# Side-chain swaps in a minibinder against a PadR family regulator

The target is a PadR family transcriptional regulator from the PVC group.

Target sequence: MPKIADCPCTGATLNKLVQPALLATLARGPMCGYRIAENLARLPIVKGERPDTTGLYRTLRSMEKRGLVVSKWAQSKVGPNRRLYRLTPAGTACLERWVQTLLDYHRAIADLLAKTRSACARLRPSRRRGTNDARVQSGGSALHRSRSRSGDGNASGGLPGQ

Starting binder: DNDEDLKGELEFQMLIYAGFKRKGDEEEAEEYREQLREFAKNPRVRKLMREVVEEKNFKKGVSPETLEELKRIINQ

Folding the sequences together gives this model.
């Protein structure tokens, strides 16, 4: 018997997008590791599955070894020196490439969402039991009529003159 | 920079050190060891470092051996 808590359907795999999130965060300017971690914690894509501190550092280190970021100790006048991370030109190019990759993912996810919604709708048996009153019943189970013909499409076939 | 902000950065760097020690990555751990020793020269920073290593959640995140090593670094 499978346990839902262990299933990827809980969203546990969304943290695979940490690298583009890191690049986008650093595009705002140089930042120390603590601040990077704080910014990531607020992003929905890492909710519940964000890397711990050591994991975040390993990711930053890997990106630095690949030339996407650089870091240095920056002197502080009032506290400990901080390790500041900054994008390189290669990191900016990688972020720009990520935009295209994310657009492709968005289209693929939208398609998969449509397919899974349709599959779930086909598995709902209670809709056909109300055969005499399908119009009234469909509003309660098939959530989905409104998107197909676009919001105002039906109303604005002709120009209303206003 | 307020004390909570400084403690956050100190905790972050101490956890990085502990992670390298756990993996046996002595060269990278030594880089952070040197930085932590330099931080501890400042009395205000040293006090904050002591507070971090005594926090319950921090102690759960590091081995007892590494925790003692951090205390030695701080108290030099």
């Amino acid at each position: 018997m499978p346990k839902i808590a262990d299933c990827p359907c809980t969203g546990a795999t969304l943290n695979k997008l940490v690298q583009p999130a890191l690049l986008a965060t650093l595009a705002r300017g140089p930042m120390c590791g603590y601040r990077i971690a704080e910014n990531l914690a607020r992003l929905p894509i890492v909710k519940g599955e964000r890397p711990d501190t050591t994991g975040l550092y390993r990711t930053l280190r890997s990106m630095e070894k690949r030339g996407l970021v650089v870091s240095k100790w920056a002197q502080s006048k009032v506290g400990p020196n901080r390790r500041l991370y900054r994008l390189t030109p290669a990191g900016t190019a990688c972020l720009e490439r990520w935009v295209q990759t994310l657009l492709d993912y968005h289209r693929a996810i939208a398609d998969l969402l449509a397919k899974t919604r349709s599959a779930c709708a086909r598995l709902r048996p209670s809709r056909r039991r109300g055969t005499n009153d399908a119009r009234v019943q469909s509003g309660g189970s098939a959530l989905h009529r409104s998107r197909s013909r676009s919001g105002d499409g039906n109303a604005s076939g002709g120009l209303p003159g206003q | 920079d307020n004390d909570e902000d400084l403690k956050g950065e100190l905790e972050f760097q101490m956890l990085i050190y502990a992670g390298f020690k756990r993996k046996g990555d002595e060269e990278e751990a030594e880089e952070y060891r040197e930085q932590l020793r330099e931080f501890a020269k400042n009395p205000r920073v040293r006090k904050l470092m002591r507070e971090v290593v005594e926090e319950k959640n921090f102690k759960k995140g590091v081995s007892p051996e590494t925790l003692e090593e951090l205390k030695r670094i701080i108290n030099q």

Every structure and outcome here comes from prediction, and no binding was measured.

## Gly8Leu and Gln13Arg

Gly8Leu with Gln13Arg is a predicted setback. In the binder's first helix, Gly8 grazes target Tyr34 and Gln13 rests on target Trp73. The variant has no reliable pose. Arginine may be unwelcome near the target's own arginines, but either swap could be responsible.

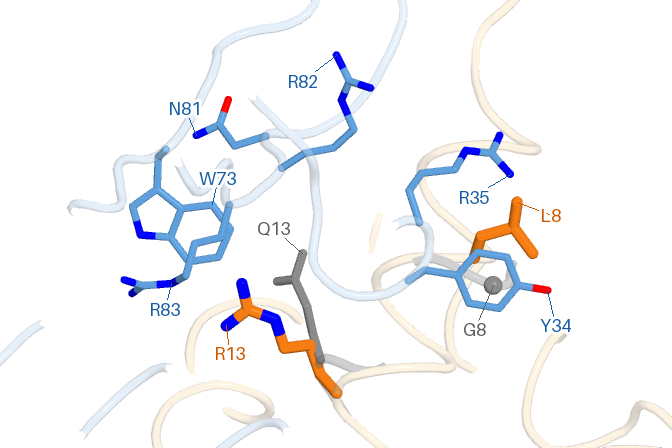
Gly8Leu and Gln13Arg near target Tyr34, Trp73 and Arg82, with old side chains gray, new ones orange and target residues blue. Dashes in these pictures mark polar contacts in a single prediction; the text counts only contacts that most of the models share.

## Glu31Tyr

With Glu31Tyr, the complex is likely no tighter or looser than the incumbent, still the starting design. This second-helix position trades a salt bridge with target Arg83 for packing and a hydrogen bond with target Trp73, which may compensate.

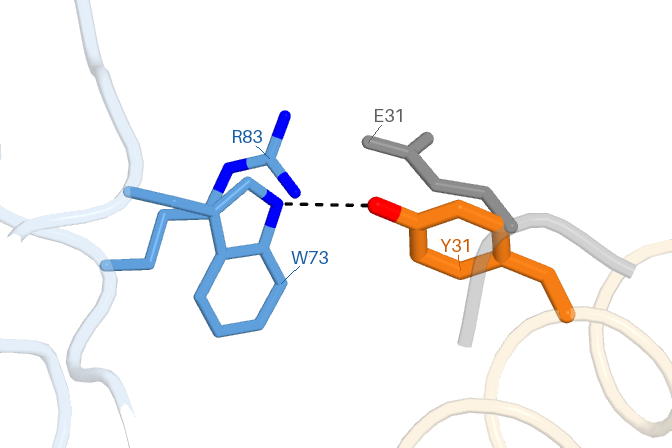
Glu31Tyr beside target Trp73 and Arg83.

## Glu31His

The Glu31His variant has lower predicted affinity than the incumbent. It cannot be placed confidently on the target. Losing the salt bridge to target Arg83 is not the whole explanation, since tyrosine loses it too; perhaps the smaller histidine offers nothing in return.

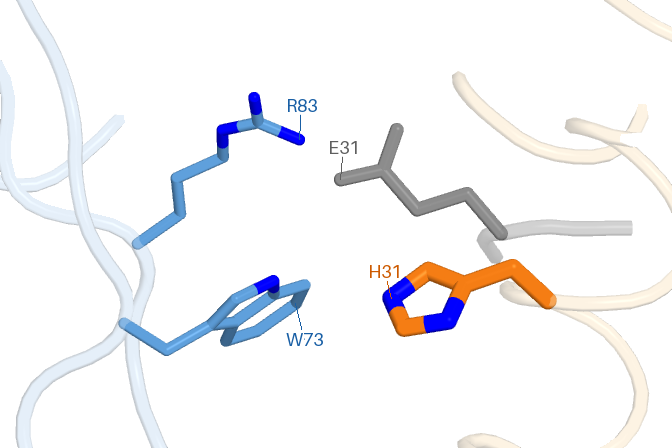
Glu31His beside target Trp73 and Arg83.

## Phe12Tyr and Gln35Glu

Predicted binding remains comparable after Phe12Tyr and Gln35Glu. The first-helix ring still lies against target Gly33, Tyr34 and Thr53, though it leaves Leu56. In the second helix, glutamate packs on target Trp73 as glutamine does. Preserving shape seems to preserve most of the fit.

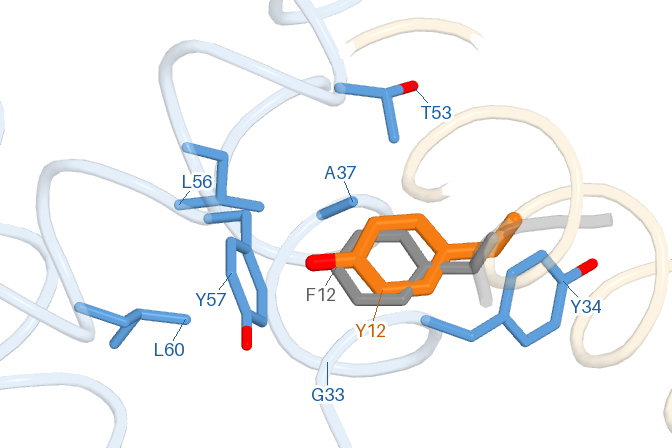
Phe12Tyr among target Gly33, Tyr34, Thr53 and Leu56.

## Asp1Asn and Glu31Arg

Asp1Asn with Glu31Arg amounts to a setback in the prediction. The incumbent's N-terminal Asp1 pairs with target Arg82, and its Glu31 with target Arg83. The variant removes both acids and has no dependable pose. Repulsion between the new arginine and target Arg83 is plausible, though not tested alone.

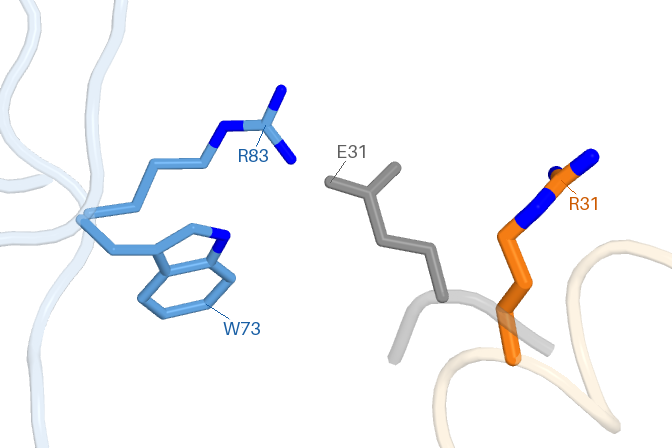
Glu31Arg beside target Trp73 and Arg83.

## Phe39Asn

The complex bearing Phe39Asn is likely far tighter than the incumbent. Phe39, in the second helix, packs against target Trp73, Pro80 and Asn81. Asparagine keeps the proline contact and hydrogen-bonds to the backbone of Asn81. Elsewhere, binder Gln13 and Gln35 gain hydrogen bonds to target Asn81, and binder Glu31 to target Trp73, while binder Glu9 loses its bond to the backbone of target Tyr34.

A loop's exposed backbone offers polar groups that a phenyl ring cannot satisfy, so a small amide probably suits this spot better. This variant becomes the incumbent.

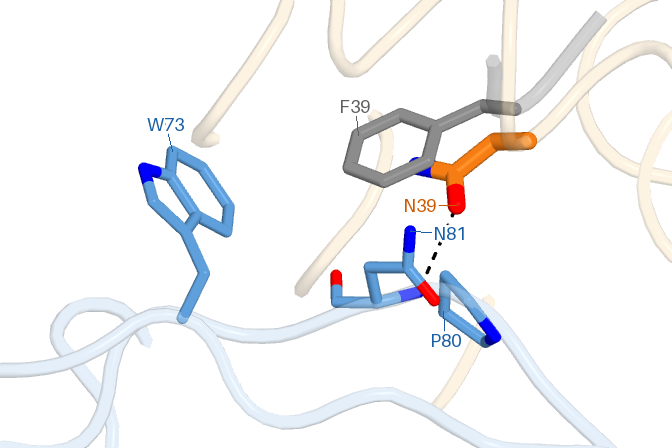
Phe39Asn beside target Trp73, Pro80 and Asn81.

## Phe20Glu and Glu38Pro

The variant with Phe20Glu and Glu38Pro has much lower predicted affinity. Its pose is uncertain. Glutamate removes the first-helix ring that packs against target Tyr57. Glu38 only brushes target Asn81, but proline lacks a backbone amide hydrogen and may disrupt the binder's second helix. Either could account for the loss.

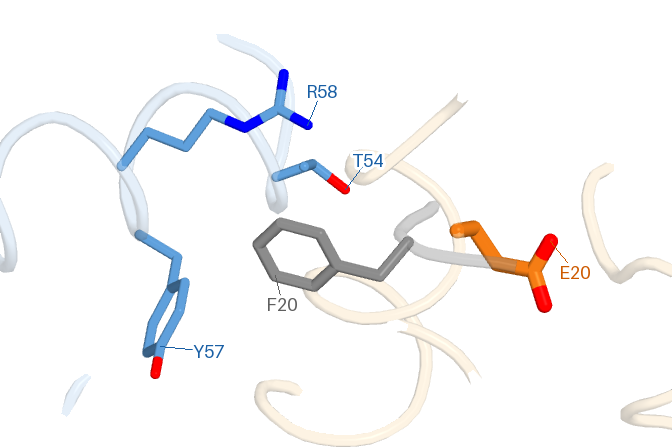
Phe20Glu near target Thr54, Tyr57 and Arg58, with the variant laid onto the earlier design's pose.

## Tyr32Ile

After Tyr32Ile, computed binding stays comparable. Tyrosine reaches from the second helix to target Tyr57 and Trp73, whereas isoleucine touches only Tyr57. Binder Asp25 gains a salt bridge with target Arg58. An aromatic ring appears optional at position 32.

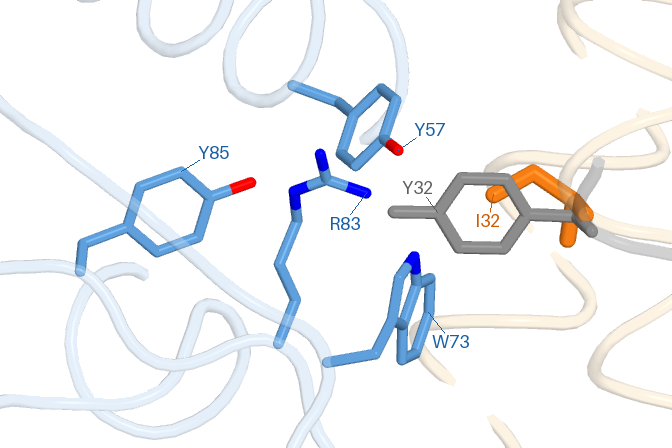
Tyr32Ile among target Tyr57, Trp73 and Arg83.

## Leu6Asp and Glu28Asp

Leu6Asp with Glu28Asp is a predicted improvement. Leu6, in the first helix, lies against target Gly79 and Pro80. Aspartate keeps the proline contact and forms a salt bridge with target Arg82, as binder Asp5 and Glu9 now also do. In the second helix, the shorter Asp28 retains the salt bridge to target Arg61.

The acidic cluster around target Arg82 is the likelier cause, although neither swap is tested alone. Both join Phe39Asn in the new incumbent.

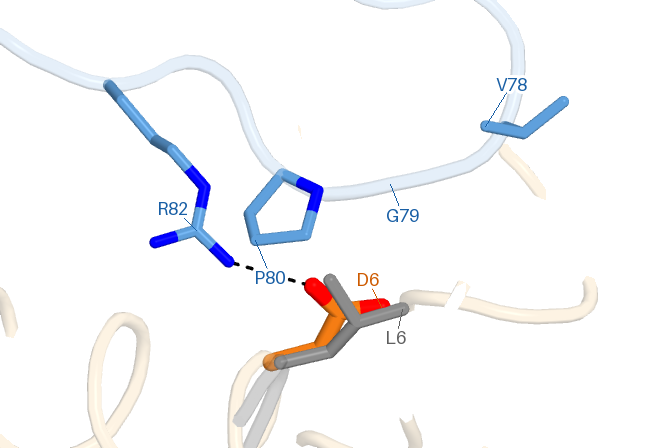
Leu6Asp beside target Gly79, Pro80 and Arg82.

## Val45Asn

The Val45Asn complex is likely about as tight as the incumbent. Asparagine keeps this third-helix position against target Gly79 and Pro80 and adds a hydrogen bond to the Gly79 backbone. Binder Asp5 loses target Arg82, however, and binder Ile16 loses target Thr53, possibly offsetting the new bond.

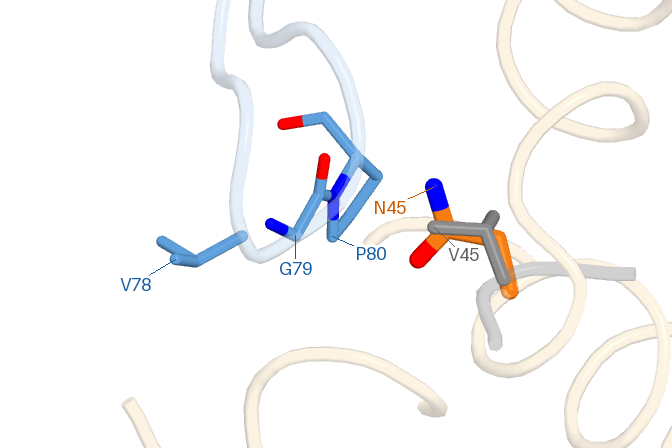
Val45Asn beside target Val78, Gly79 and Pro80.

## Gln35Ala

The Gln35Ala variant has similar predicted affinity to the incumbent. Alanine still touches target Trp73 but cannot make glutamine's hydrogen bond to target Asn81. That bond, which appears with Phe39Asn, therefore seems dispensable.

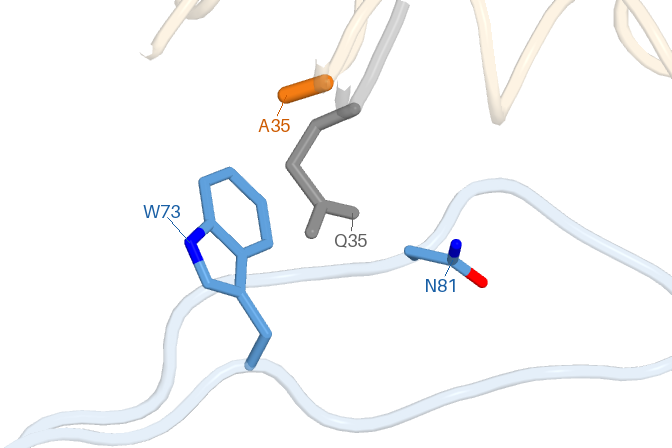
Gln35Ala beside target Trp73 and Asn81.

## Glu55Arg and Phe58Tyr

Modelled binding holds steady after Glu55Arg and Phe58Tyr. Position 55 lies in a binder loop and position 58 in the fourth helix. Neither contacts the target consistently before or after, which probably explains the tolerance.

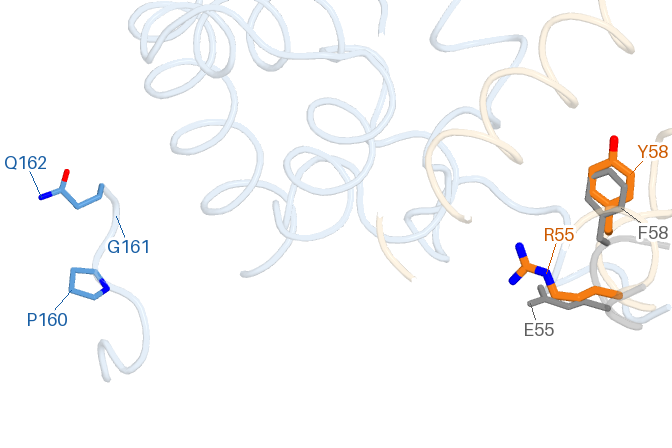
Glu55Arg and Phe58Tyr, shown with target Pro160, Gly161 and Gln162.

## Gly8Leu and Asp25Gln

Gly8Leu with Asp25Gln is predicted to be neutral. Leucine packs against target Tyr34, which glycine hardly reaches, and binder Asp5 gains contact with Tyr34 while losing target Arg82. Loop position 25 has no lasting contact in either form. Tolerance of Leu8 here casts suspicion on Gln13Arg in the earlier pairing, although the incumbent has since changed.

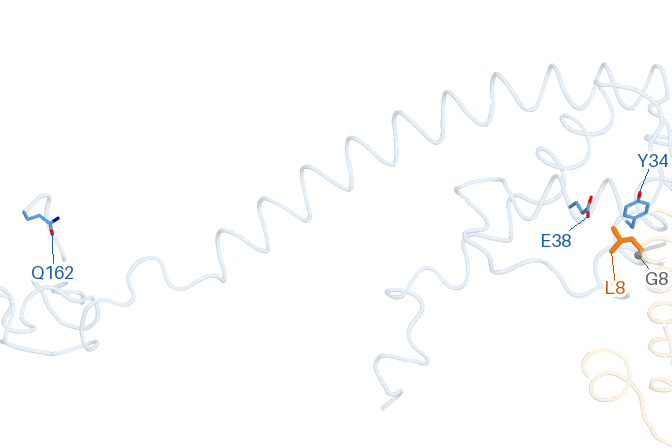
Gly8Leu shown with target Tyr34 and Glu38.

## Tyr32Glu and Asn42Glu

With Tyr32Glu and Asn42Glu, the complex is likely looser than the incumbent. Glu32 forms a salt bridge with target Arg83 but gives up packing on target Tyr57 and Trp73. Loop position 42 loses its hydrogen bond to the backbone of target Lys77, and binder Gln35 its bond to target Asn81. The new charge pair apparently cannot repay these losses, though the blame cannot be divided between the swaps.

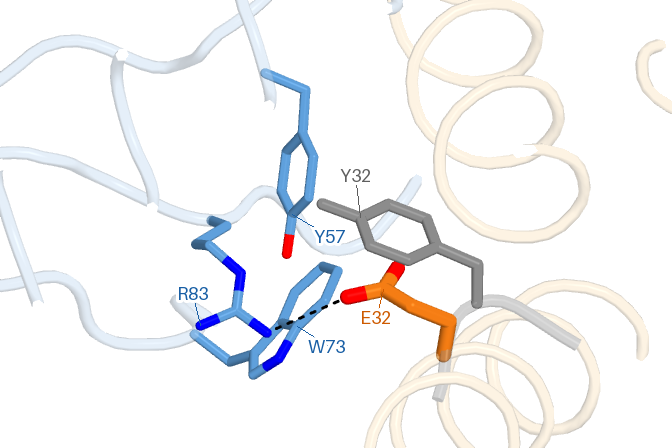
Tyr32Glu among target Tyr57, Trp73 and Arg83.

## Glu38Ile

The predicted affinity of the Glu38Ile variant is close to the incumbent's. Both side chains merely skim target Asn81, and binder Tyr32 gains a hydrogen bond to target Arg83. The acid at position 38 seems unnecessary, so the earlier loss more likely reflects proline itself or Phe20Glu.

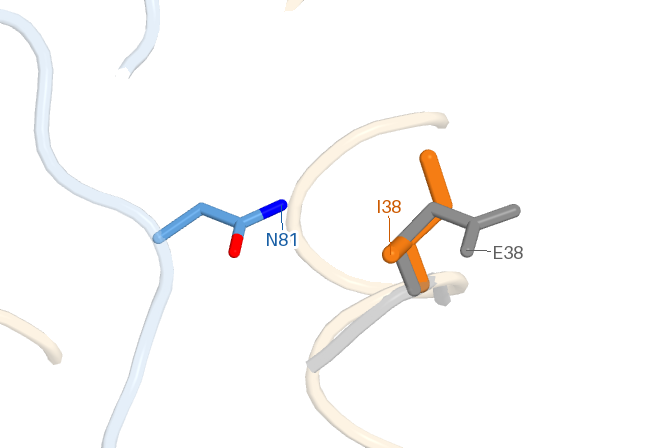
Glu38Ile beside target Asn81.

## Asp1Ser

Binding is expected to remain comparable after Asp1Ser. Asp1 pairs with target Arg82 in the starting design, but in the incumbent it has no stable contact, and neither does serine. With binder Asp5, Asp6 and Glu9 engaging that arginine, the terminal acid is probably redundant.

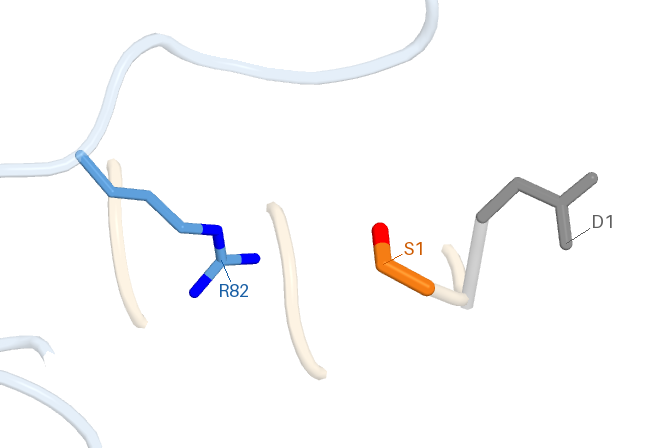
Asp1Ser shown with target Arg82.

## Tyr32Phe and Phe58Val

Tyr32Phe with Phe58Val is a neutral change in the prediction. Phenylalanine preserves the packing against target Tyr57 and Trp73, suggesting that the hydroxyl contributes little. Position 58 remains without a regular target contact.

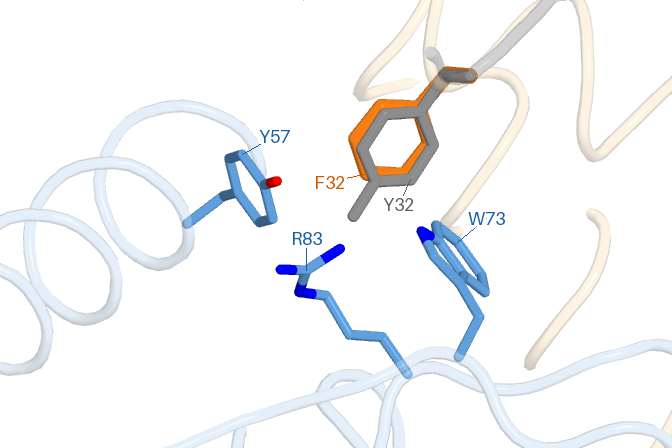
Tyr32Phe among target Tyr57, Trp73 and Arg83.

## The resulting design

The best design carries Leu6Asp, Glu28Asp and Phe39Asn. It is predicted to bind far better than the starting design, with a confidently modelled interface.

Final binder: DNDEDDKGELEFQMLIYAGFKRKGDEEDAEEYREQLRENAKNPRVRKLMREVVEEKNFKKGVSPETLEELKRIINQ

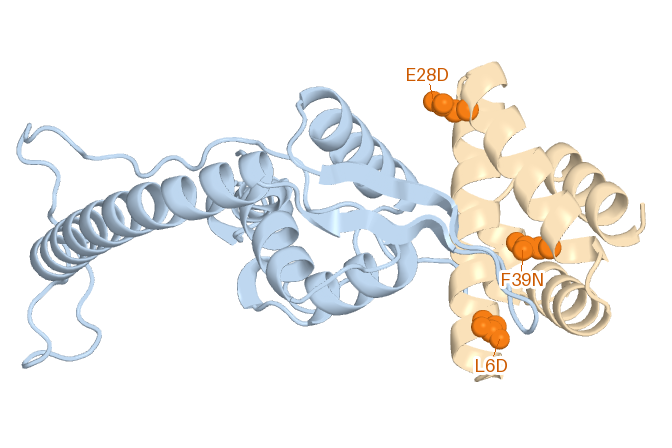
The final complex, with the target pale blue, the binder pale orange and side chains that differ from the start shown as orange spheres.

## What this target wants from a binder

Along the target loop from Lys77 to Asn81, the predictions favor polar partners for the backbone. Asparagine at binder position 39 brings the largest gain, and binder Gln13, Asn42 and Arg44 also bond to this backbone. Further bonds are not automatically useful, as Val45Asn shows.

Opposite the target's arginines, the predictions favor acids: binder Asp5, Asp6 and Glu9 around Arg82, binder Asp28 at Arg61, and binder Glu31 at Arg83. Tyrosine is an acceptable alternative at position 31.

Nonpolar packing completes the modelled interface. Binder Phe12 lies against target Gly33, Tyr34, Thr53 and Leu56, while binder Ile16, Phe20 and Tyr32 gather around target Tyr57. Position 12 tolerates tyrosine, and position 32 accepts isoleucine or phenylalanine. Binder positions 1, 35, 55 and 58 appear permissive in the improved designs.

The predictions argue against returning to phenylalanine at binder position 39 or placing histidine at 31. With less certainty, because these swaps come in pairs, they also discourage arginine at 13 or 31, glutamate at 20, 32 or 42, and proline at 38.